# Reshaping a nanobody against an FeS cluster biogenesis domain

A phenylalanine with its backbone open to hydrogen bonding marked the site studied here, on an FeS cluster biogenesis domain-containing protein from Gammaproteobacteria. Its strand lay between a helix and a loop bearing adjacent aspartates. The binder was a nanobody of 124 residues.

Target sequence: MISLTPEAAEHILDSAKQGNMANMPLRVAVTRREDGSFHYALGFDDIDRQDDHKFESEGIQIVVAPQSMELLTGTIIDYVDLDGSKEIIFINPNDPAQQ

Starting nanobody: QVKLEESGGGLVQAGGSLRLSCAASERTFIRYAMAWFRQAPGAEREFVAVIRWSDGKTYYADSVKGRFTISRDNAKVTVYLQMNNLKREDTAVYFCAVNREDMAFNFILGADYWGQGTQVTVSS

Backbone model:
Amino acid sequence: MISLTPEAAEHILDSAKQGNMANMPLRVAVTRREDGSFHYALGFDDIDRQDDHKFESEGIQIVVAPQSMELLTGTIIDYVDLDGSKEIIFINPNDPAQQ
Amino acid sequence: QVKLEESGGGLVQAGGSLRLSCAASERTFIRYAMAWFRQAPGAEREFVAVIRWSDGKTYYADSVKGRFTISRDNAKVTVYLQMNNLKREDTAVYFCAVNREDMAFNFILGADYWGQGTQVTVSS
């Protein structure tokens, strides 16, 4: 299960409109860097991949590849003010930096 | 360390054309999504175009659709932006951007790497 806060969903929808991609699912991905840290990606993806895990949160369709799903389970995506700048953050119990 | 180097900017009359290039320093970026963004003075940086490695699909902002064409040359690890029928509103610094994952548009978090930018100025 992956979820968005309302604030994150609003920001993501605004990004979709600016990029002319409003009807595309949101792809969430994570990879491990060589130092073990997590690298997150968010994007809009119109490729239907057979093995994707599919979710809906705040009216947004979310797709996740199987290899990312192990590392993303239980993640909440939020949009917060960090030191005067709003940023997307990943609240992820699987992320070593958050333990 | 990855470097992206844009070139091809300059001064052009409205209605004219320019071709921008962005060369990547490492061949591993052949498998990345490559995009162009632009930033006019006092404005936020805005999406222009993206090309995916996996299937070569392209996406454009509405403001440039039909006038700009993004393309790539994998042998040179280079992405191009052909800009035709230029308008004063196209005046901006143009930035090349790449992300590690090849998605239709995966720059919501920003890009993994940005170029330094190349100025395009469209005169009346």

All structures were modelled, and their effects on binding were predicted rather than measured. Residues were numbered sequentially along each chain, without an antibody numbering scheme.

At the outset, the nanobody's CDR3 ran along the target strand from His39 to Phe44, while its CDR2 faced the target's Asp45 and Asp46. Each step applied one or more swaps to the baseline, the best design up to that point.

## 1. K57L, Y59N, F105R and D112L

In CDR2, Lys57 formed a salt bridge with the target's Asp46, and Tyr59 hydrogen-bonded to it while resting against Met21 and Met24. In CDR3, Phe105 touched the target's Met21 and paired backbones with Phe44, and Asp112 bonded to His39.

Introducing these swaps decreased the predicted affinity, and the baseline was kept. The variant could not be placed reliably. Losing polar partners for Asp46 and putting a charge beside Met21 were both plausible causes.

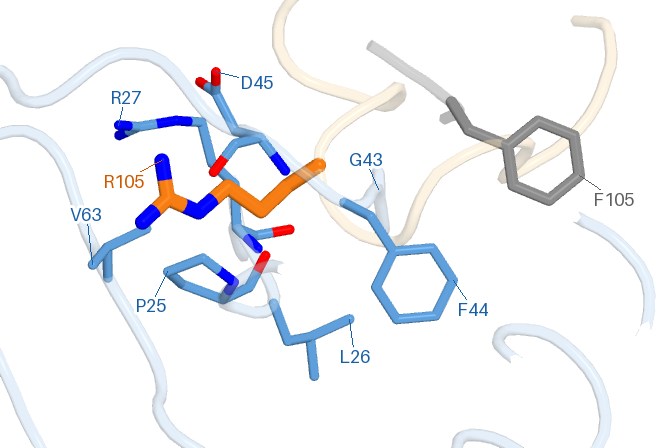
F105R laid onto the earlier pose near the target's Arg27, Phe44 and Asp45, with the old side chain gray, the new one orange and target residues blue. Only one of the repeated predictions is pictured each time, with dashes for its possible hydrogen bonds; the description keeps to bonds found in a majority of the models.

## 2. R52P, D102G and N106D

Arg52 of CDR2 formed salt bridges with the target's Asp45 and Asp46 and leaned on Ile47. In CDR3, Asp102 grazed the target's Arg49, and Asn106 grazed Leu42 and Gly43.

Relative to the baseline, the swaps were predicted to disfavor complex formation strongly, and they were dropped. No dependable pose emerged. Proline could not replace arginine's charge at the acidic loop, although the other swaps may have contributed.

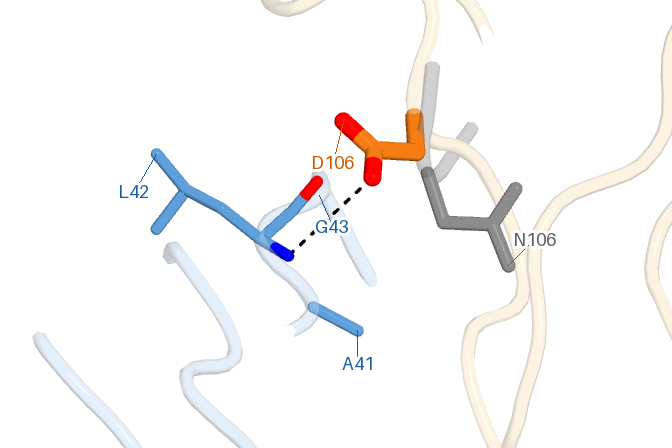
N106D beside the target's Ala41, Leu42 and Gly43.

## 3. R52K, Y59I, F105H and L109M

Arg52 and Tyr59 both engaged the target's Asp46, and Phe105 met its Met21 and Phe44. Leu109 of CDR3 sat against a largely hydrophobic target patch of Tyr40, Ala41, Leu42, Ile88 and Phe90.

Owing to these swaps, the modelled complex weakened, so the baseline stood. The binding mode was uncertain. Keeping a positive charge at position 52 had not sufficed in this combination, but no single swap could be blamed.

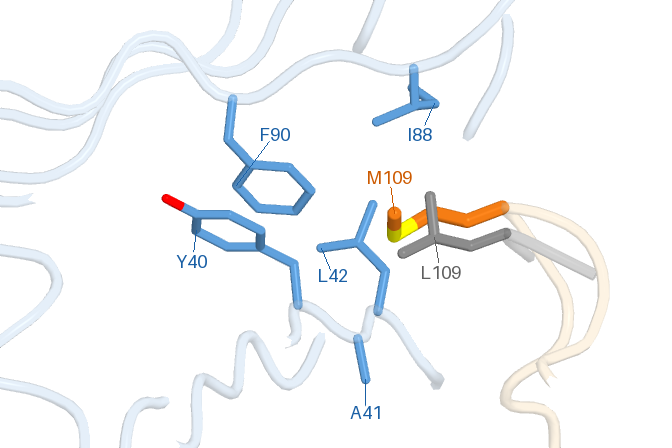
L109M near the target's Tyr40, Leu42, Ile88 and Phe90.

## 4. N106H, I108M, L109N and G110S

Within CDR3, Asn106 lightly touched the target's Leu42 and Gly43, Ile108 lay against Leu42 and Phe44, and Leu109 covered the hydrophobic patch. Gly110 had no lasting contact.

The variant was predicted to bind more tightly and became the baseline. His106 remained peripheral, Met108 made no stable contact, and Asn109 only brushed the target's His39, Tyr40 and Ile88. Ser110, however, settled against the target's Ala41 and Leu42 and hydrogen-bonded to the Leu42 backbone, while the binder's Met103 also reached Leu42. A better fit along the strand may have outweighed the lost hydrophobic contacts, though no swap was isolated.

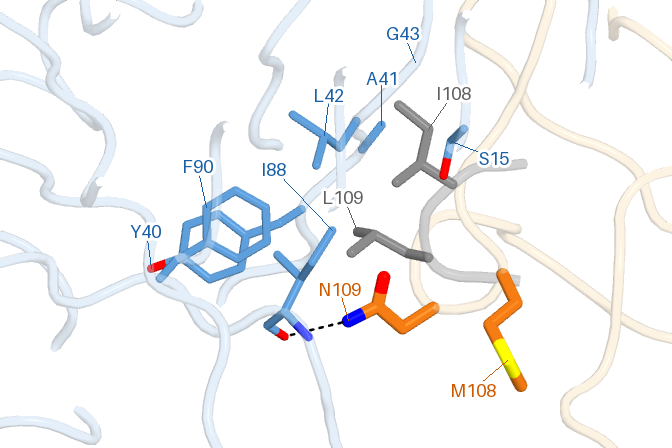
L109N and I108M near the target's Tyr40, Leu42, Ile88 and Phe90.

## 5. E101L, F107Y and S110T

Glu101 touched the target's Ala29, and Phe107 nestled among its Ile12, Ser15, Leu42 and Phe44. Ser110 held the backbone of the target's Leu42.

In sum, the predicted change was neutral, and the baseline was retained. Leu101 made only glancing contacts. Tyr107 lay against the target's His11, Ile12, Leu42 and Ile88 and hydrogen-bonded to Ser15. Thr110 kept the Leu42 bond and reached Tyr40 and Phe90, and the binder's Met103 added a contact with Asp45. Preserving an aromatic ring at 107 and a small hydroxyl residue at 110 probably explained the tolerance.

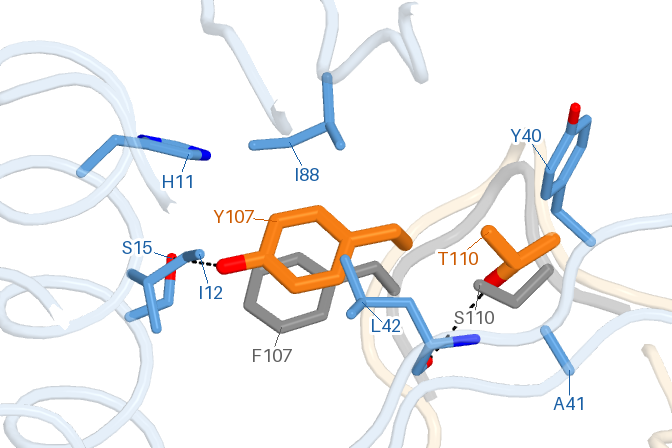
F107Y and S110T among the target's Ile12, Ser15, Tyr40 and Leu42.

## 6. S54V, S110W and D112N

Ser54 of CDR2 skimmed the target's Ile47. Ser110 lay against the target's Ala41 and Leu42, and Asp112 bonded to His39.

Compared with the baseline, the variant's predicted binding was judged far worse, and it was discarded. Its position on the target was unresolved. Tryptophan lacked the hydroxyl shared by serine and threonine and may have been too bulky beside the strand, although crowding at position 54 was also possible.

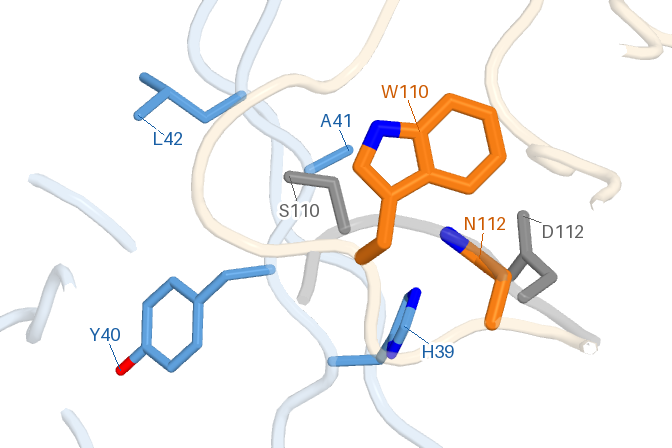
S110W and D112N laid onto the earlier pose along the target's His39 to Leu42.

## 7. M103Q

Met103 of CDR3 lay across the target's Arg27, Leu42 and Gly43.

Introducing M103Q sharply decreased the predicted affinity, so methionine stayed. The model offered no trustworthy complex. Because glutamine is similar in length, polarity was the likely cause: an amide pressed against this surface would shed water without necessarily finding hydrogen-bond partners.

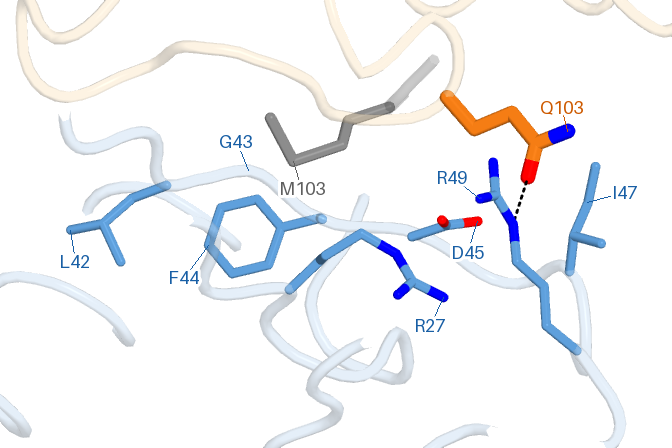
M103Q near the target's Arg27, Leu42 and Gly43.

## 8. N99A

Asn99, near the start of CDR3, made only slight contact with the target's Ala41.

Relative to the baseline, N99A was predicted to favor complex formation, and it was carried forward. Ala99 had no persistent target contact. The binder's Met103 gained a contact with the target's Asp45, while Ser110 stopped resting against Leu42. These shifts did not clearly explain the gain; the smaller residue may have let the loop settle more easily.

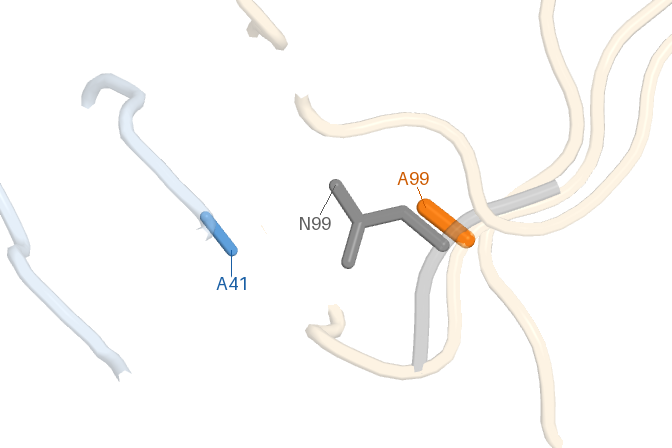
N99A beside the target's Ala41.

## 9. S54K

Ser54 sat at the rim of the interface, just reaching the target's Ile47.

Owing to S54K alone, the modelled complex weakened greatly, and serine was retained. No reliable arrangement was found. So light a contact could hardly account for the loss. Lysine, like the earlier valine, was larger than serine, which suggested limited room or a disturbed CDR2 turn.

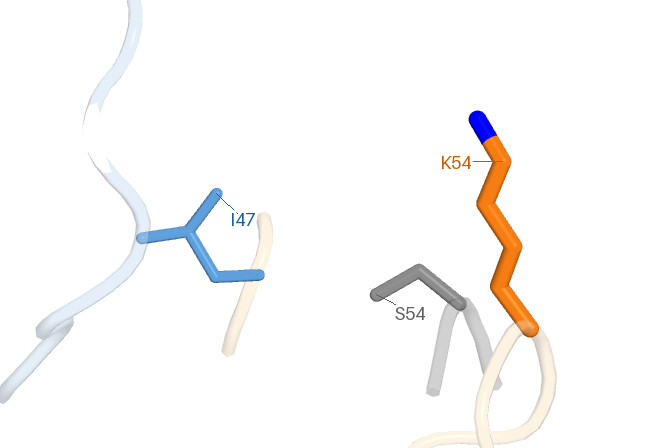
S54K laid onto the earlier pose beside the target's Ile47.

## 10. Y59R, F107L and N109W

Tyr59 spanned the target's Met21, Met24 and Asp46. Phe107 lay between the target's helix, at Ile12 and Ser15, and its strand from Leu42 to Phe44, pairing backbones with Leu42. Asn109 brushed the target's His39, Tyr40 and Ile88.

The variant was predicted to bind far more loosely and was set aside. It could not be docked with confidence. Leucine may have underfilled the space that suited phenylalanine and tyrosine, but the two accompanying swaps were also drastic.

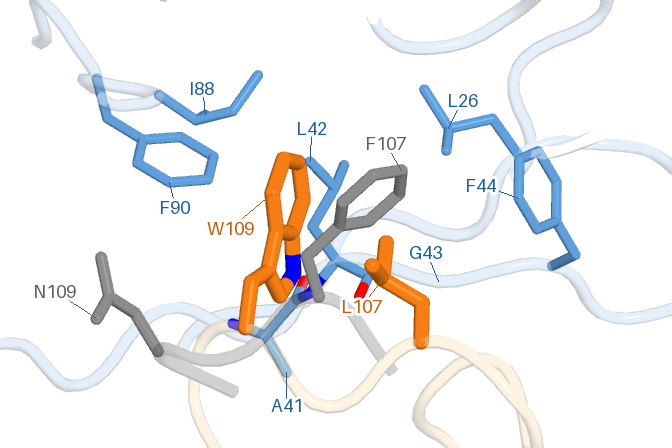
F107L and N109W laid onto the earlier pose near the target's Leu42, Phe44, Ile88 and Phe90.

## 11. M34A, H106F and D112N

Met34 of CDR1 had no regular target contact. His106 grazed the target's Leu42 and Gly43, and Asp112 bonded to His39.

In sum, the swaps gave a predicted improvement and formed the new baseline. Ala34 stayed off the target, and Phe106 remained marginal. Asn112 kept the His39 bond and also pressed against that residue, while Asn109 gained a bond to the target's Tyr40 backbone. The binder's framework Phe47 lost contact with Met21, and its Met103 with Ala41 and Asp45. A neutral amide may have seated this end of CDR3 better, but credit could not be apportioned. The result did make D112N an unlikely culprit in step 6.

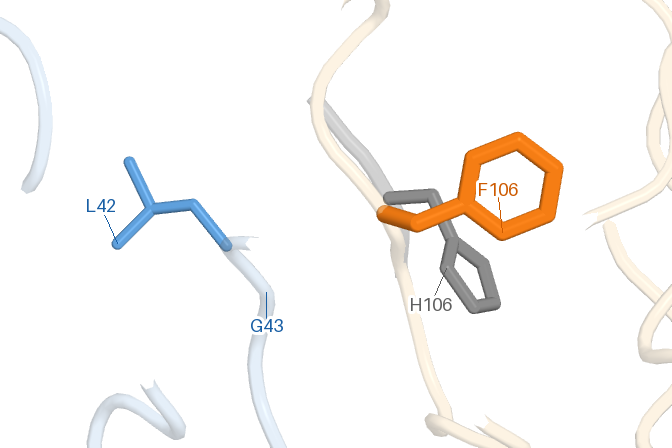
H106F beside the target's Leu42 and Gly43.

## 12. N112H

Asn112 both hydrogen-bonded to and rested against the target's His39.

The N112H variant's predicted binding was judged worse, and asparagine was kept. His112 preserved both interactions, and Met103 regained the target's Ala41. Elsewhere, however, the binder lost the bonds from Tyr59 to Asp46 and from Asn109 to Tyr40, along with Phe107's contact with Gly43. The larger ring probably shifted the binder, at a cost spread across the interface.

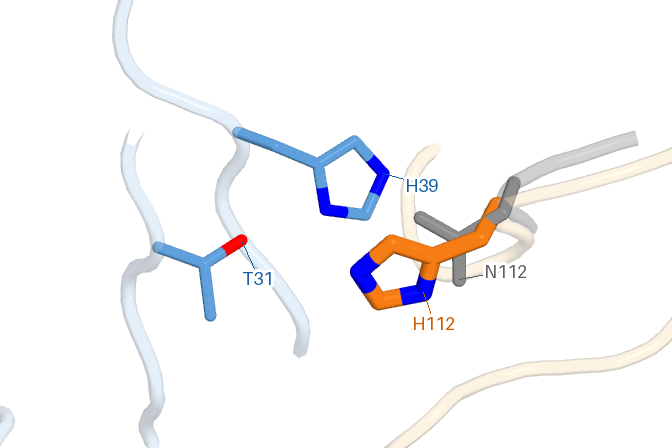
N112H near the target's Thr31 and His39.

## 13. R52L, Y59S, F105V and N109V

Arg52 and Tyr59 held the target's acidic loop. Phe105 lay against the target's Met21 and Phe44, and Asn109 bonded to the Tyr40 backbone.

Introducing these swaps greatly decreased the predicted affinity, and none was adopted. The pose was indeterminate. Removing a positive charge and two aromatic rings together probably stripped away too much of the interface.

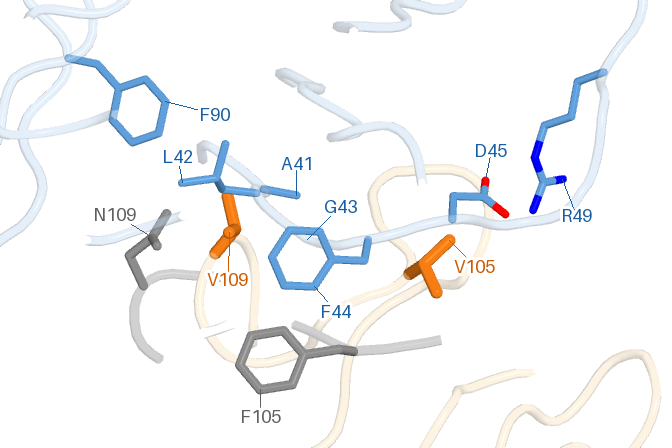
N109V and F105V laid onto the earlier pose near the target's Leu42, Phe44 and Phe90.

## 14. W53S

Trp53 lay in CDR2 next to Arg52 but made no sustained contact with the target.

Relative to the baseline, W53S was predicted to favor complex formation, and it was adopted. Ser53 did not engage the target either, but the binder's Glu101 gained a salt bridge with Arg49, and its framework Asp62 came against Gln18. The benefit appeared indirect, perhaps because removing the indole gave neighboring loops room to adjust.

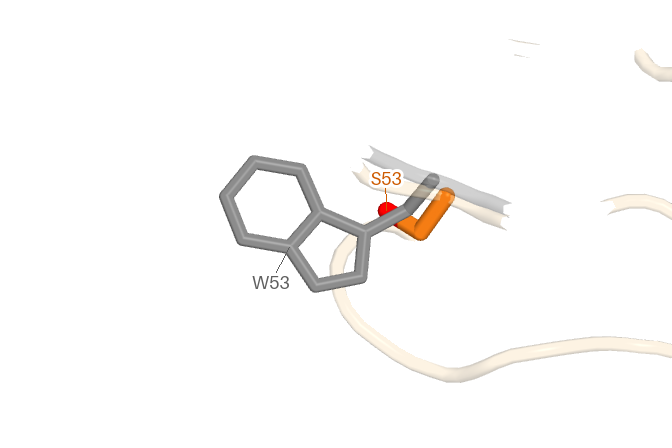
W53S, with no target residue close enough to be drawn.

## 15. S54R, M103Q and F105M

Ser54 skimmed the target's Ile47, Met103 covered its Arg27, Leu42 and Gly43, and Phe105 met its Met21 and Phe44.

Owing to these swaps, the modelled complex weakened greatly, leaving the baseline in place. Arg54 leaned on Ile47, but Gln103 traded methionine's contacts for the target's Ala29, and Met105 kept only the backbone bond to Phe44. The binder also lost its links from Arg52 to Asp45, Asp102 to Arg49 and Phe107 to Gly43. M103Q and a long cation at 54 had each fared badly alone, so the cost of F105M remained unknown.

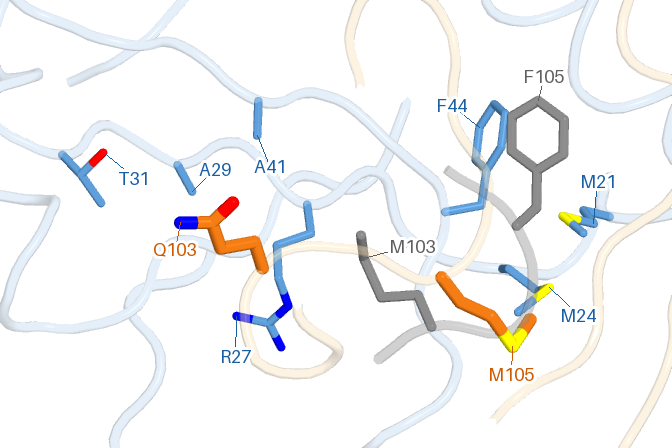
M103Q and F105M near the target's Met21, Arg27, Ala29 and Phe44, with the old binder laid onto the new pose.

## 16. F107Q

Phe107 was surrounded by the target's Ile12, Ser15, Leu42, Gly43, Phe44 and Ile88, and paired backbones with Leu42.

The F107Q variant was predicted to bind far more loosely and was rejected. Gln107 touched only Ile88. The binder's Phe105 lost Met21 and its backbone bond to Phe44, and Glu101 lost its salt bridge. New contacts from the binder's Tyr60, Asp62 and Lys65 to the target's Asn20 did not compensate. The aromatic ring seemed to anchor the surrounding loop as well as fill a hydrophobic pocket.

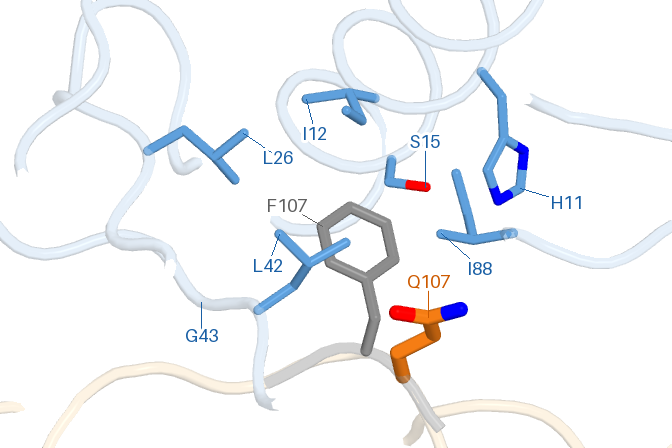
F107Q among the target's Ile12, Ser15, Leu42 and Ile88.

## 17. K57T, Y59F, D102M and A104E

Lys57 and Tyr59 both bound the target's Asp46, and Asp102 made a backbone hydrogen bond with its Arg49. Ala104 touched the target's Met24 and paired backbones with Phe44.

In sum, the swaps were a large predicted setback, and the baseline held. No convincing pose was obtained. Asp46 would have lost a charged partner and a hydroxyl, while Glu104 may have brought unwelcome bulk and negative charge near the acidic loop.

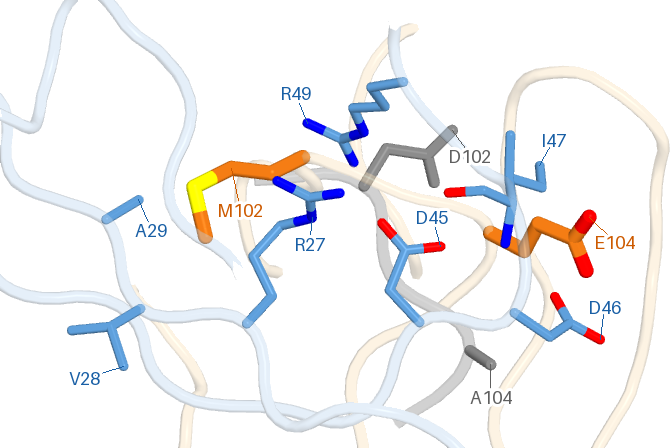
A104E and D102M laid onto the earlier pose near the target's Arg27, Asp45, Asp46 and Arg49.

## What the target favored

The best design came from step 14. Relative to the start, it carried M34A, W53S, N99A, N106F, I108M, L109N, G110S and D112N. It was predicted to bind far better, with a confidently modelled interface.

Final nanobody: QVKLEESGGGLVQAGGSLRLSCAASERTFIRYAAAWFRQAPGAEREFVAVIRSSDGKTYYADSVKGRFTISRDNAKVTVYLQMNNLKREDTAVYFCAVAREDMAFFFMNSANYWGQGTQVTVSS

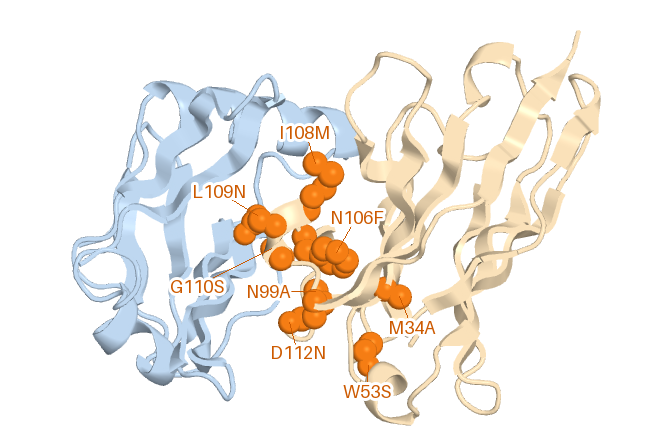
The final complex, with the target pale blue, the binder pale orange and side chains that differ from the start as orange spheres.

The predictions favored a CDR3 that followed the target strand, with backbone bonds from Ala104 and Phe105 to Phe44 and from Phe107 to Leu42. The clearest side-chain preferences were an aromatic ring at binder position 107, between helix and strand, and nonpolar methionine at 103. A small hydroxyl residue suited 110, asparagine suited 112, and Glu101 paired with the target's Arg49.

The target's acidic loop appeared to want the charges of Arg52 and Lys57 and the hydroxyl of Tyr59, although these residues, like Phe105, were only ever changed in combination. Away from direct contact, smaller residues were favored at binder positions 53 and 99. The predictions argued against glutamine at 103 or 107, histidine at 112, residues larger than serine at 54, and combinations that deprived the target's Asp46 of its partners.